# Nanobody Designs Against a Heavy-Metal-Associated Domain

The target is a heavy-metal-associated domain-containing protein from Actinomycetota, and the binder is a nanobody.

Target sequence: MSTNQCSRGKEPAVENTYKIKGMTCGHCVGAVTQEVSAVDGVDSVTVDLDSASMTVTSNAEIGLDVLSAAVDEAGYELVS

Starting binder sequence, the first template: QVQLVESGGGLVQAGGSLRLSCAASGFTVPIILATWYRQAPGKEREWVAAINIRKGETNYADSVKGRFTISRDNAKNTVYLQMNSLKPEDTAVYYCNVLARAVGRRGESYWGQGTQVTVSS

Computed backbone of the complex, before any changes:
């Protein structure tokens, strides 16, 4: 593995899926989407009520504490 | 300076269709997400549908899935809500919300004035 493999001109997209406690209704989907999309660096958010999860796409890793705060603001709890 | 103008509301019979528009102007930072909400008399505001502006990804409340379609025209800075198979329970004031975000900052949301949709039985 090359030790010179730091930032190149192109970084791969980051995609992570997180479980959310308390998300059992359709109104929750909107609230989580709004709060997480407001986070700097978030490219898109897909909330799936059936699996009680969200998938976040970004150009760099988003801190768990930042995402947790956004989900808390929406009225739910990020599983960590 | 920043404006959101909803239009396209009106009175329609059950089973009919309407198309709402939300035209955005004066924004100096990118719009990330557009969302339609609605509020019926005596009820809390309800999330209806959202679209990611850059990627075009959409999501809908269960109550409108298969009947409503959210779309955007980025050249016109406008978001649409096509409402088909309308029911009396769709009667509400419909509000457009946009989330705009500059790099390095938390996004800010902006609301339109609302447009009335009335569905008669």

Every structure, contact and binding outcome below was computed from modeled interfaces, not measured. Residues are numbered sequentially along each chain shown. Each design edited the current template, which was replaced only when a design was predicted to bind better.

1. The first edit was L99H, in the binder's CDR3. In the template, L99 packed against S37 and A38 on a target helix. Affinity annotation (L99H): a large predicted decline from the template, so L99 stayed. The model gave H99 no reliable placement, so no new contacts can be described. A likely reason is that histidine, more polar than leucine, was a poorer match for this packing site.

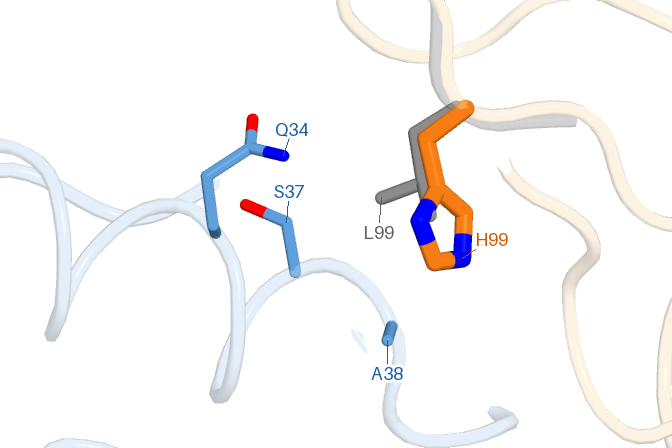
Close-up of L99H, laid onto the earlier design's pose, with the old side chain in gray, the new one in orange and target residues Q34, S37 and A38 in blue. Each close-up shows one of several predicted models, with close polar atoms joined by dashes; some don't hold up in repeat predictions, and the text doesn't count them.

2. The next edit, G107P, was also in CDR3. G107 had no side chain to offer and met the target through a hydrogen bond between its backbone and that of A38. Grafting G107P onto the template was predicted to improve its grip on the target, and P107 was carried forward. The binder shifted in the model. The backbone of P107 now hydrogen-bonded to Q34, while its ring packed on Q34 and A38. Elsewhere, L33 moved from Q34 onto V29, and W47 exchanged V29 and G30 for G26. The added nonpolar surface at 107 probably helped, though the shift makes its share hard to judge.

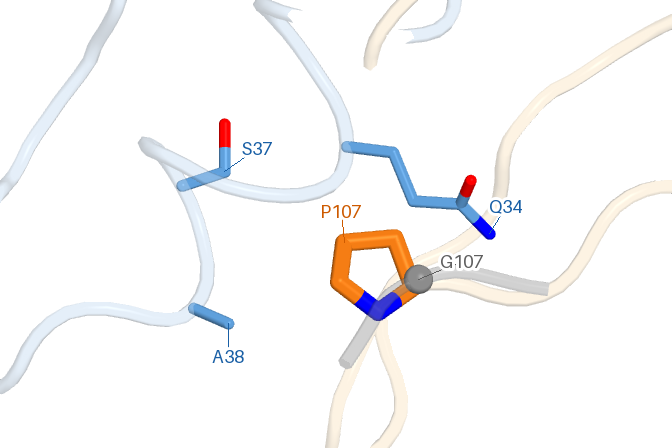
Close-up of G107P, with the old binder laid onto the new pose and target residues Q34, S37 and A38 shown.

3. Two edits came together: K55N in CDR2 and R101L in CDR3. K55 packed on T46, in a target strand, while R101 made only slight contact with S37 and V42. Consider K55N with R101L: relative to the template, the predicted affinity was neither clearly raised nor lowered, and neither edit was kept. N55 hydrogen-bonded to T46, and N52 exchanged its packing on T46 for a hydrogen bond. L101 held no lasting target contact. Perhaps the polar contacts at T46 made up for the packing lost there, with little at stake at 101.

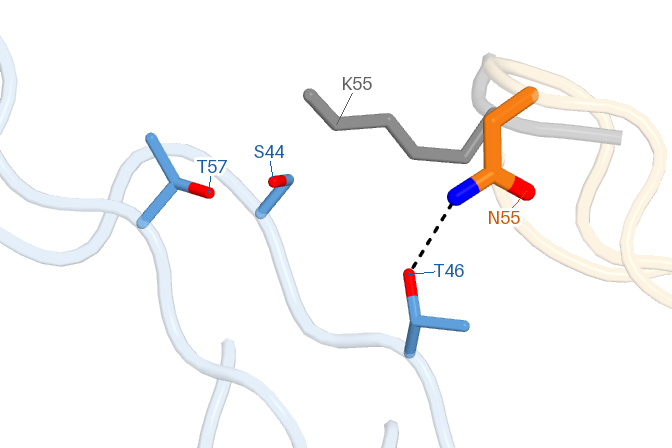
Close-up of K55N, with target residues S44, T46 and T57 shown.

4. This design paired A50G with N52Q, both in CDR2. A50 came only lightly against V29. N52 did more: its side chain hydrogen-bonded to the backbone of V45 and packed on T46. In the presence of A50G and N52Q, predicted binding to the target appeared greatly diminished, and the template stood. Neither new residue could be placed with confidence. Glutamine keeps asparagine's amide but is longer, which may have disturbed a close fit; the pairing leaves the blame unassigned.

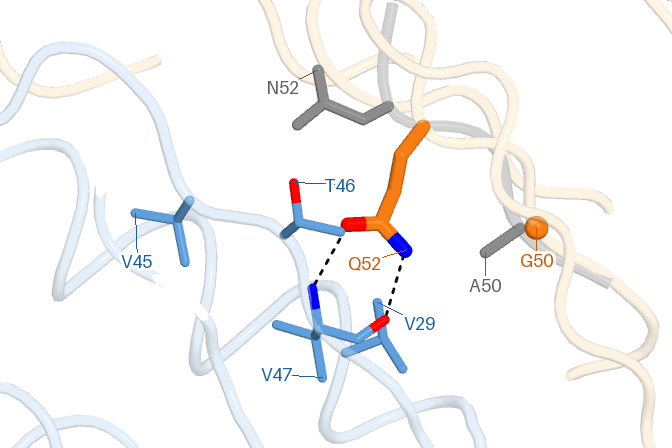
Close-up of N52Q and A50G, with target residues V29, V45, T46 and V47 shown.

5. Position 52 was then edited alone, as N52M. The template's N52 still joined a side-chain hydrogen bond to the backbone of V45 with packing on T46. With N52M installed, the binder was predicted to prove far inferior, and N52 was retained. M52 packed on T46 and V47 but lost the hydrogen bond to V45. K55 also left T46, forming a salt bridge with E15 instead. The likely reason is that methionine's nonpolar side chain could not replace asparagine's hydrogen bond.

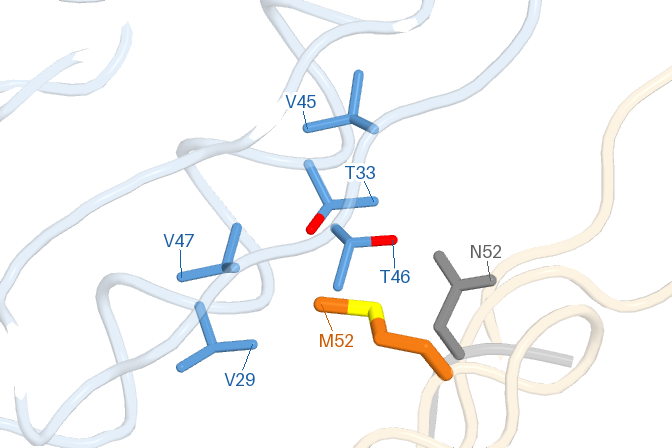
Close-up of N52M, with target residues V29, T33, V45, T46 and V47 shown.

6. L99S returned to CDR3. Since the shift that came with P107, L99 had packed on G30, T33 and Q34, all on one target helix. Following L99S, the modeled binder–target complex showed severely impaired binding, so leucine remained. S99 made only a faint contact with Q34. R101 gained a hydrogen bond to the backbone of V42, but this evidently did not compensate. Serine is small and polar, so it probably left much of leucine's nonpolar contact unfilled.

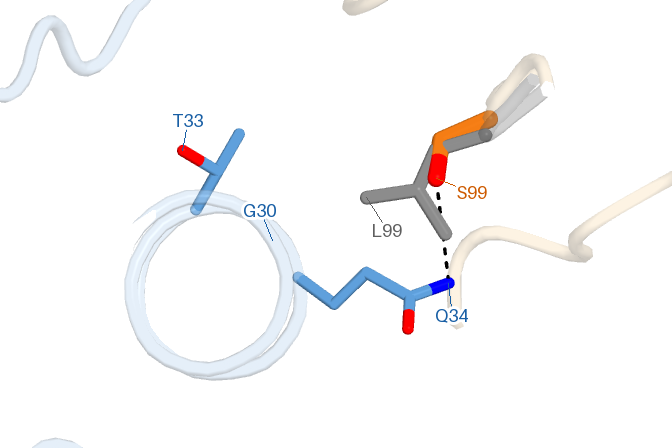
Close-up of L99S, with target residues G30, T33 and Q34 shown.

7. L99R placed a long, positively charged side chain at the same position, where L99 packed on G30, T33 and Q34. Affinity annotation (L99R): a large predicted decline from the template, which was left unchanged. R99 had no dependable modeled position. Arginine has ample length, so size alone would not have rescued this site; its charge was probably a poor exchange for leucine's nonpolar surface.

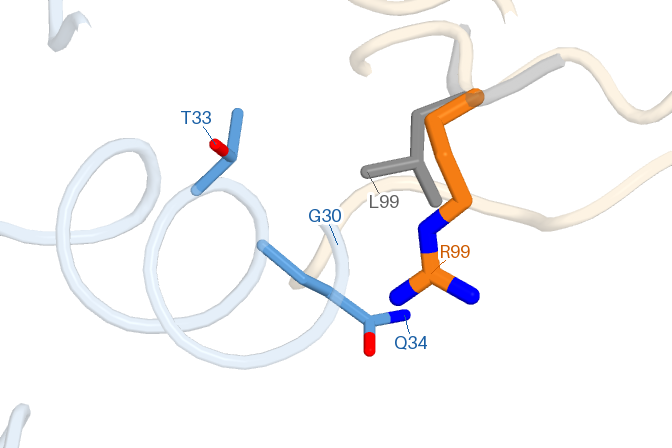
Close-up of L99R, laid onto the earlier design's pose, with target residues G30, T33 and Q34 shown.

8. Here R54L in CDR2 was combined with P107I in CDR3. The side chain of R54 hydrogen-bonded to the backbone of D43. P107 packed on Q34 and A38, and its backbone hydrogen-bonded to Q34. Grafting both edits onto the template was predicted to improve its grip on the target, and both were carried forward. L54 merely grazed S44. I107 kept the backbone hydrogen bond to Q34 and packed on Q34 and S37. R105 gained side-chain hydrogen bonds to the backbones of S37, V39 and V42, while R106 lost its salt bridge with E35. The new R105 bonds may explain the gain, but the two edits cannot be credited separately.

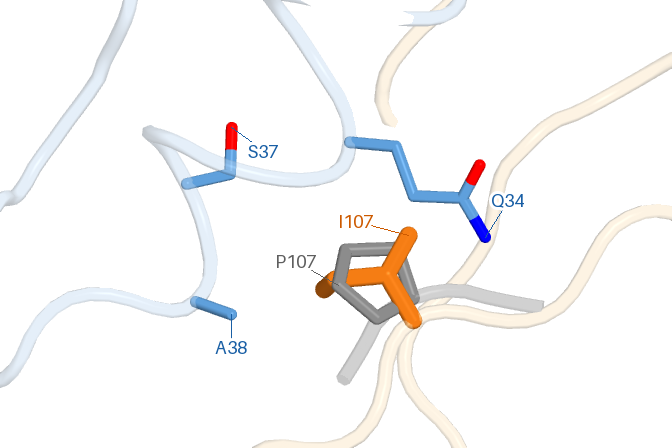
Close-up of P107I, with target residues Q34, S37 and A38 shown.

9. The next pair was K55Y and N59H, both in CDR2. K55 packed on T46. N59 packed on V29 and L49, and its side chain hydrogen-bonded to the backbones of V47 and L49. Consider K55Y with N59H: relative to the template, the predicted affinity was greatly lowered, and neither was kept. Y55 still packed on T46 and added a hydrogen bond to S44. H59 kept its packing and the bond to V47 but lost the one to L49. W47, N52 and K65 lost contacts too. The larger ring side chains may have upset the neighboring fit, though the edits were not separated.

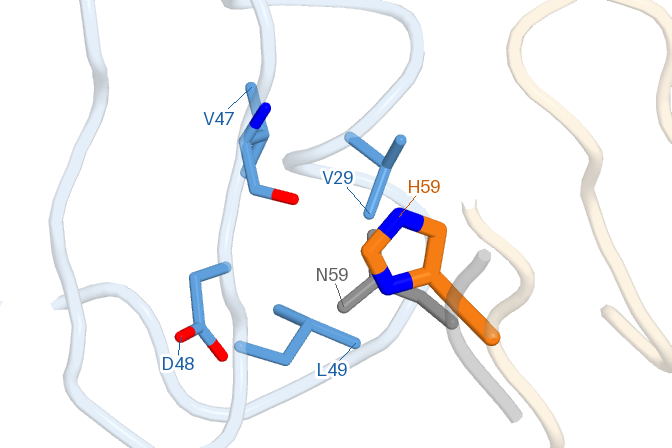
Close-up of N59H, with target residues V29, V47, D48 and L49 shown.

10. I107E changed one CDR3 residue. I107 packed on Q34 and S37, with its backbone hydrogen-bonded to Q34. In the presence of I107E, predicted binding to the target appeared greatly diminished, and I107 stayed. The model offered no trustworthy placement for E107. Glutamate's negative charge was probably a poor substitute for isoleucine's nonpolar packing.

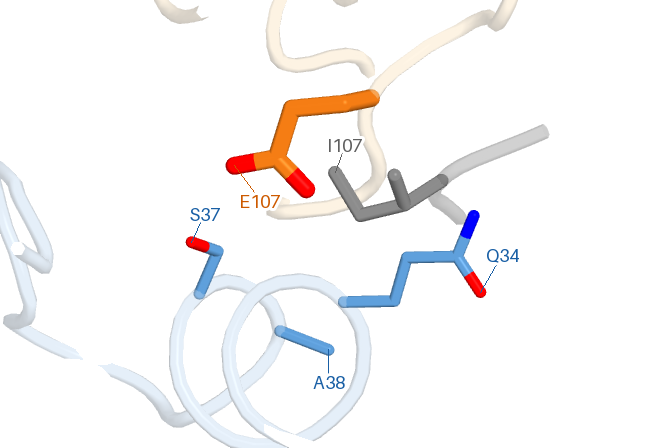
Close-up of I107E, with target residues Q34, S37 and A38 shown.

11. N59Q in CDR2 was joined by L99F in CDR3. N59 combined packing on V29 and L49 with hydrogen bonds to the backbones of V47 and L49; L99 packed on G30, T33 and Q34. With N59Q and L99F installed, the binder was predicted to prove far inferior, and the template was kept. Q59 preserved both hydrogen bonds but lost the packing. F99 still reached G30 and Q34 but not T33. N52 and K55 also lost their packing on T46. Both new side chains are larger than the old ones, which may have strained the fit, but the loss cannot be divided between them.

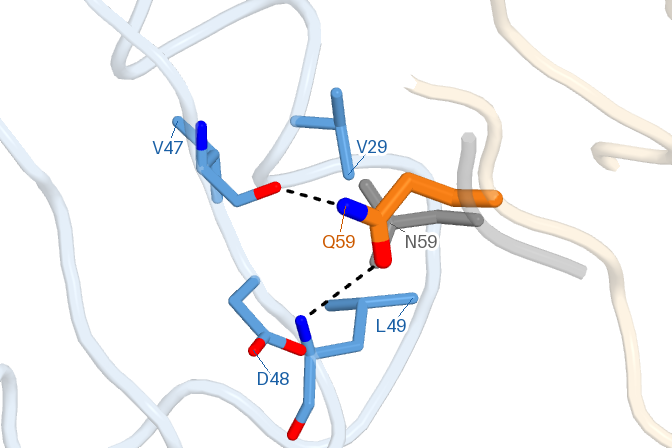
Close-up of N59Q, with target residues V29, V47, D48 and L49 shown.

12. L33V was a small edit in CDR1, exchanging one nonpolar residue for another. L33 packed on V29 and T33. Following L33V, the modeled binder–target complex showed severely impaired binding, and L33 was retained. V33 had no reliable pose to examine. Valine is smaller, so it probably filled the space against the helix less well.

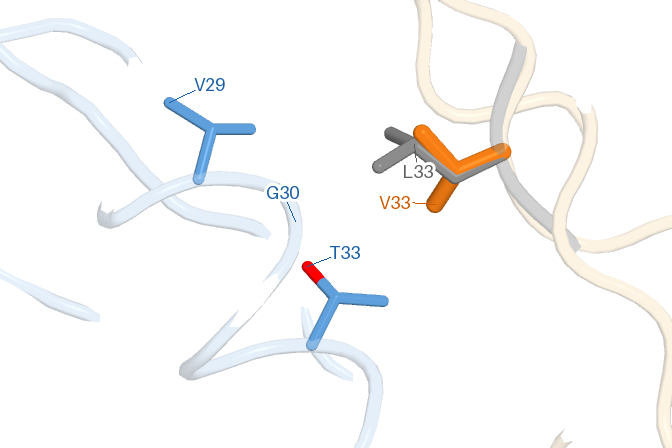
Close-up of L33V, laid onto the earlier design's pose, with target residues V29, G30 and T33 shown.

13. I107G removed the side chain that packed on Q34 and S37, at a position whose backbone also hydrogen-bonded to Q34. Affinity annotation (I107G): a large predicted decline from the template, so I107 stayed. The binder shifted again. G107 formed a backbone-to-backbone hydrogen bond with A38, L33 moved from V29 to Q34, and W47 left G26 for V29. Loss of isoleucine's nonpolar side chain is the likely cause, perhaps partly through this shift.

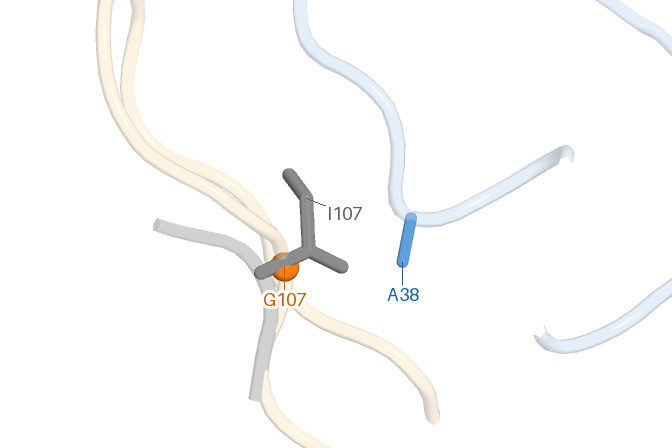
Close-up of I107G, with the old binder laid onto the new pose and target residue A38 shown.

14. L99G stripped the side chain from L99, which packed on G30, T33 and Q34. Grafting L99G onto the template was predicted to loosen its grip on the target severely, and leucine was kept. G99 could not be placed confidently. Without a side chain, glycine could not supply leucine's packing, which probably accounts for much of the loss.

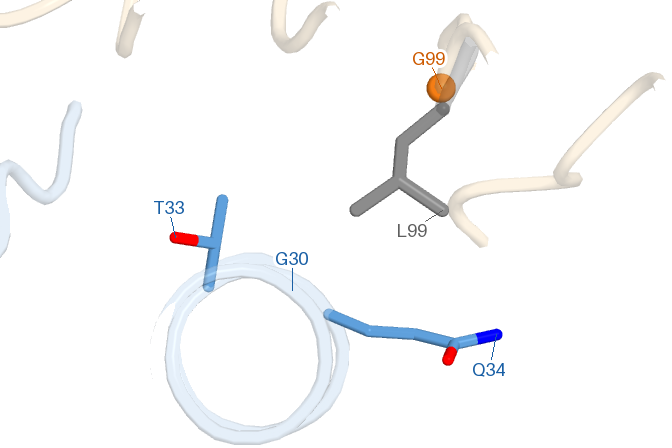
Close-up of L99G, laid onto the earlier design's pose, with target residues G30, T33 and Q34 shown.

15. L33I in CDR1 was paired with E57R in CDR2. L33 packed on V29 and T33. E57 packed on T46 but lay close to D48, which carries the same negative charge. Consider L33I with E57R: relative to the template, the predicted affinity was greatly lowered, and neither edit was adopted. Neither new residue had a dependable pose. Charge alone would have favored arginine near D48, so the contacts do not explain the result, nor do they show which edit did the harm.

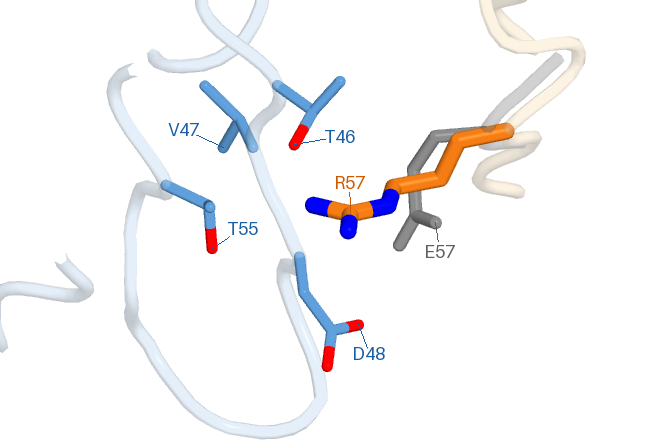
Close-up of E57R, laid onto the earlier design's pose, with target residues T46, V47, D48 and T55 shown.

16. L33S was combined with R105L in CDR3. L33 packed on V29 and T33. R105 packed on D40, and its side chain hydrogen-bonded to the backbones of S37, A38, V39 and V42. In the presence of L33S and R105L, predicted binding to the target appeared greatly diminished, and the template stood. The model placed neither replacement reliably. Serine offers little nonpolar surface and leucine cannot hydrogen-bond through its side chain, so either edit could have contributed.

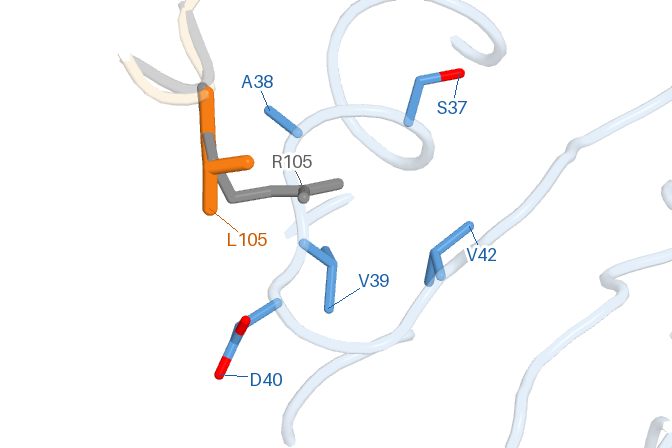
Close-up of R105L, laid onto the earlier design's pose, with target residues S37, A38, V39, D40 and V42 shown.

17. R101K and R105L both fell in CDR3. The side chain of R101 hydrogen-bonded to the backbone of S37, and R105 made its broader set of bonds to S37, A38, V39 and V42 while packing on D40. With R101K and R105L installed, the binder was predicted to prove far inferior, and both arginines were retained. Neither new side chain had a clear position. R101K preserved the positive charge, whereas R105L removed both charge and hydrogen-bonding ability, making the latter the likelier source of harm, though not a proven one.

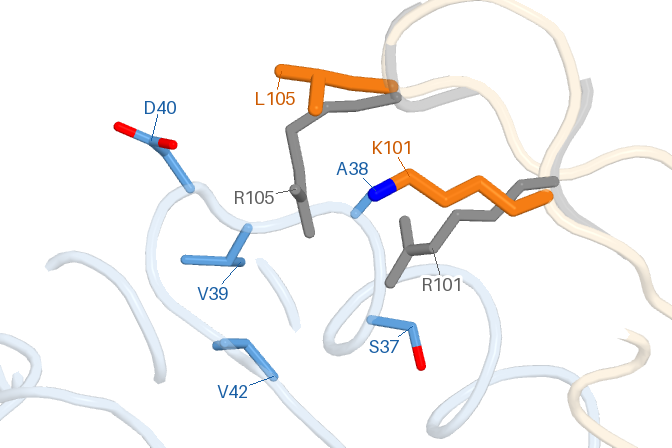
Close-up of R105L and R101K, laid onto the earlier design's pose, with target residues S37, A38, V39, D40 and V42 shown.

18. The last design joined K55L and N59V in CDR2. K55 packed on T46; N59 packed on V29 and L49 and hydrogen-bonded to the backbones of V47 and L49. Following K55L and N59V, the modeled binder–target complex showed severely impaired binding, and neither edit was kept. L55 touched S44 and T46 only lightly. V59 retained the packing but lost both hydrogen bonds, as valine's side chain cannot form them. That loss probably mattered, though K55L may have contributed.

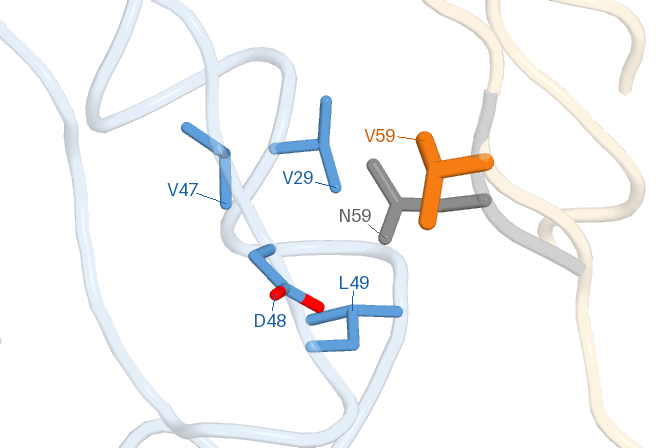
Close-up of N59V, with target residues V29, V47, D48 and L49 shown.

The best design overall was the template formed in the eighth trial. It carried R54L and G107I relative to the start and was predicted to bind better than the starting design.

Final binder sequence: QVQLVESGGGLVQAGGSLRLSCAASGFTVPIILATWYRQAPGKEREWVAAINILKGETNYADSVKGRFTISRDNAKNTVYLQMNSLKPEDTAVYYCNVLARAVGRRIESYWGQGTQVTVSS

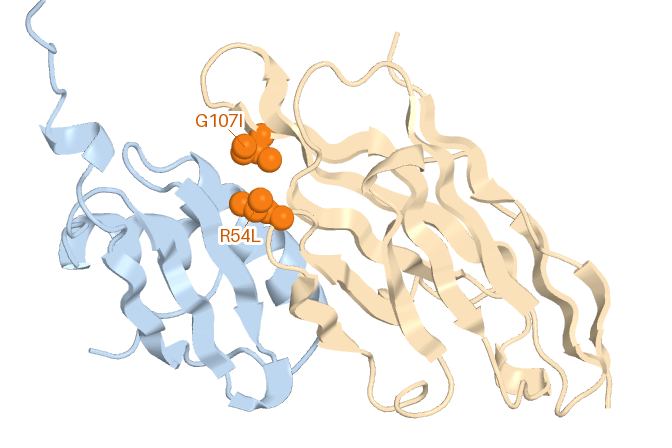
The whole final complex, with the target in pale blue, the binder in pale orange and the side chains that differ from the start as orange spheres.

## What this target wants from a binder

The predictions favor a nonpolar anchor against the target helix containing G30, T33 and Q34. Leucine was best among the residues tried at 99: histidine, serine, arginine and glycine each failed to match it alone, and phenylalanine did so only alongside N59Q. L33 looked similarly exacting, since even valine was predicted to be much weaker; isoleucine and serine were tried only in pairs. At 107, proline improved on glycine, and isoleucine was part of a further gain. Glycine and glutamate were then each much worse than isoleucine, which favors a nonpolar side chain there.

Along the strand from S44 to D48, and at neighboring L49, the predictions favor compact polar side chains that both pack and hydrogen-bond to the target's backbone. N52 did this at V45 and T46, and methionine alone was a poor replacement. N59 did it around V29, V47 and L49; histidine, glutamine and valine all accompanied large losses, but always with another edit. K55 may be more adaptable, since asparagine was tolerated alongside R101L.

R105 is best kept, with its hydrogen bonds to the backbone from S37 to V42, although its replacement was never tested alone. R101 seems less critical, and R54 was dispensable at least in combination with P107I. The main things to avoid are polar, charged or missing side chains at 99, charged or missing ones at 107, and loss of the hydrogen-bonding asparagine at 52. Matching charge or size alone was not a dependable guide.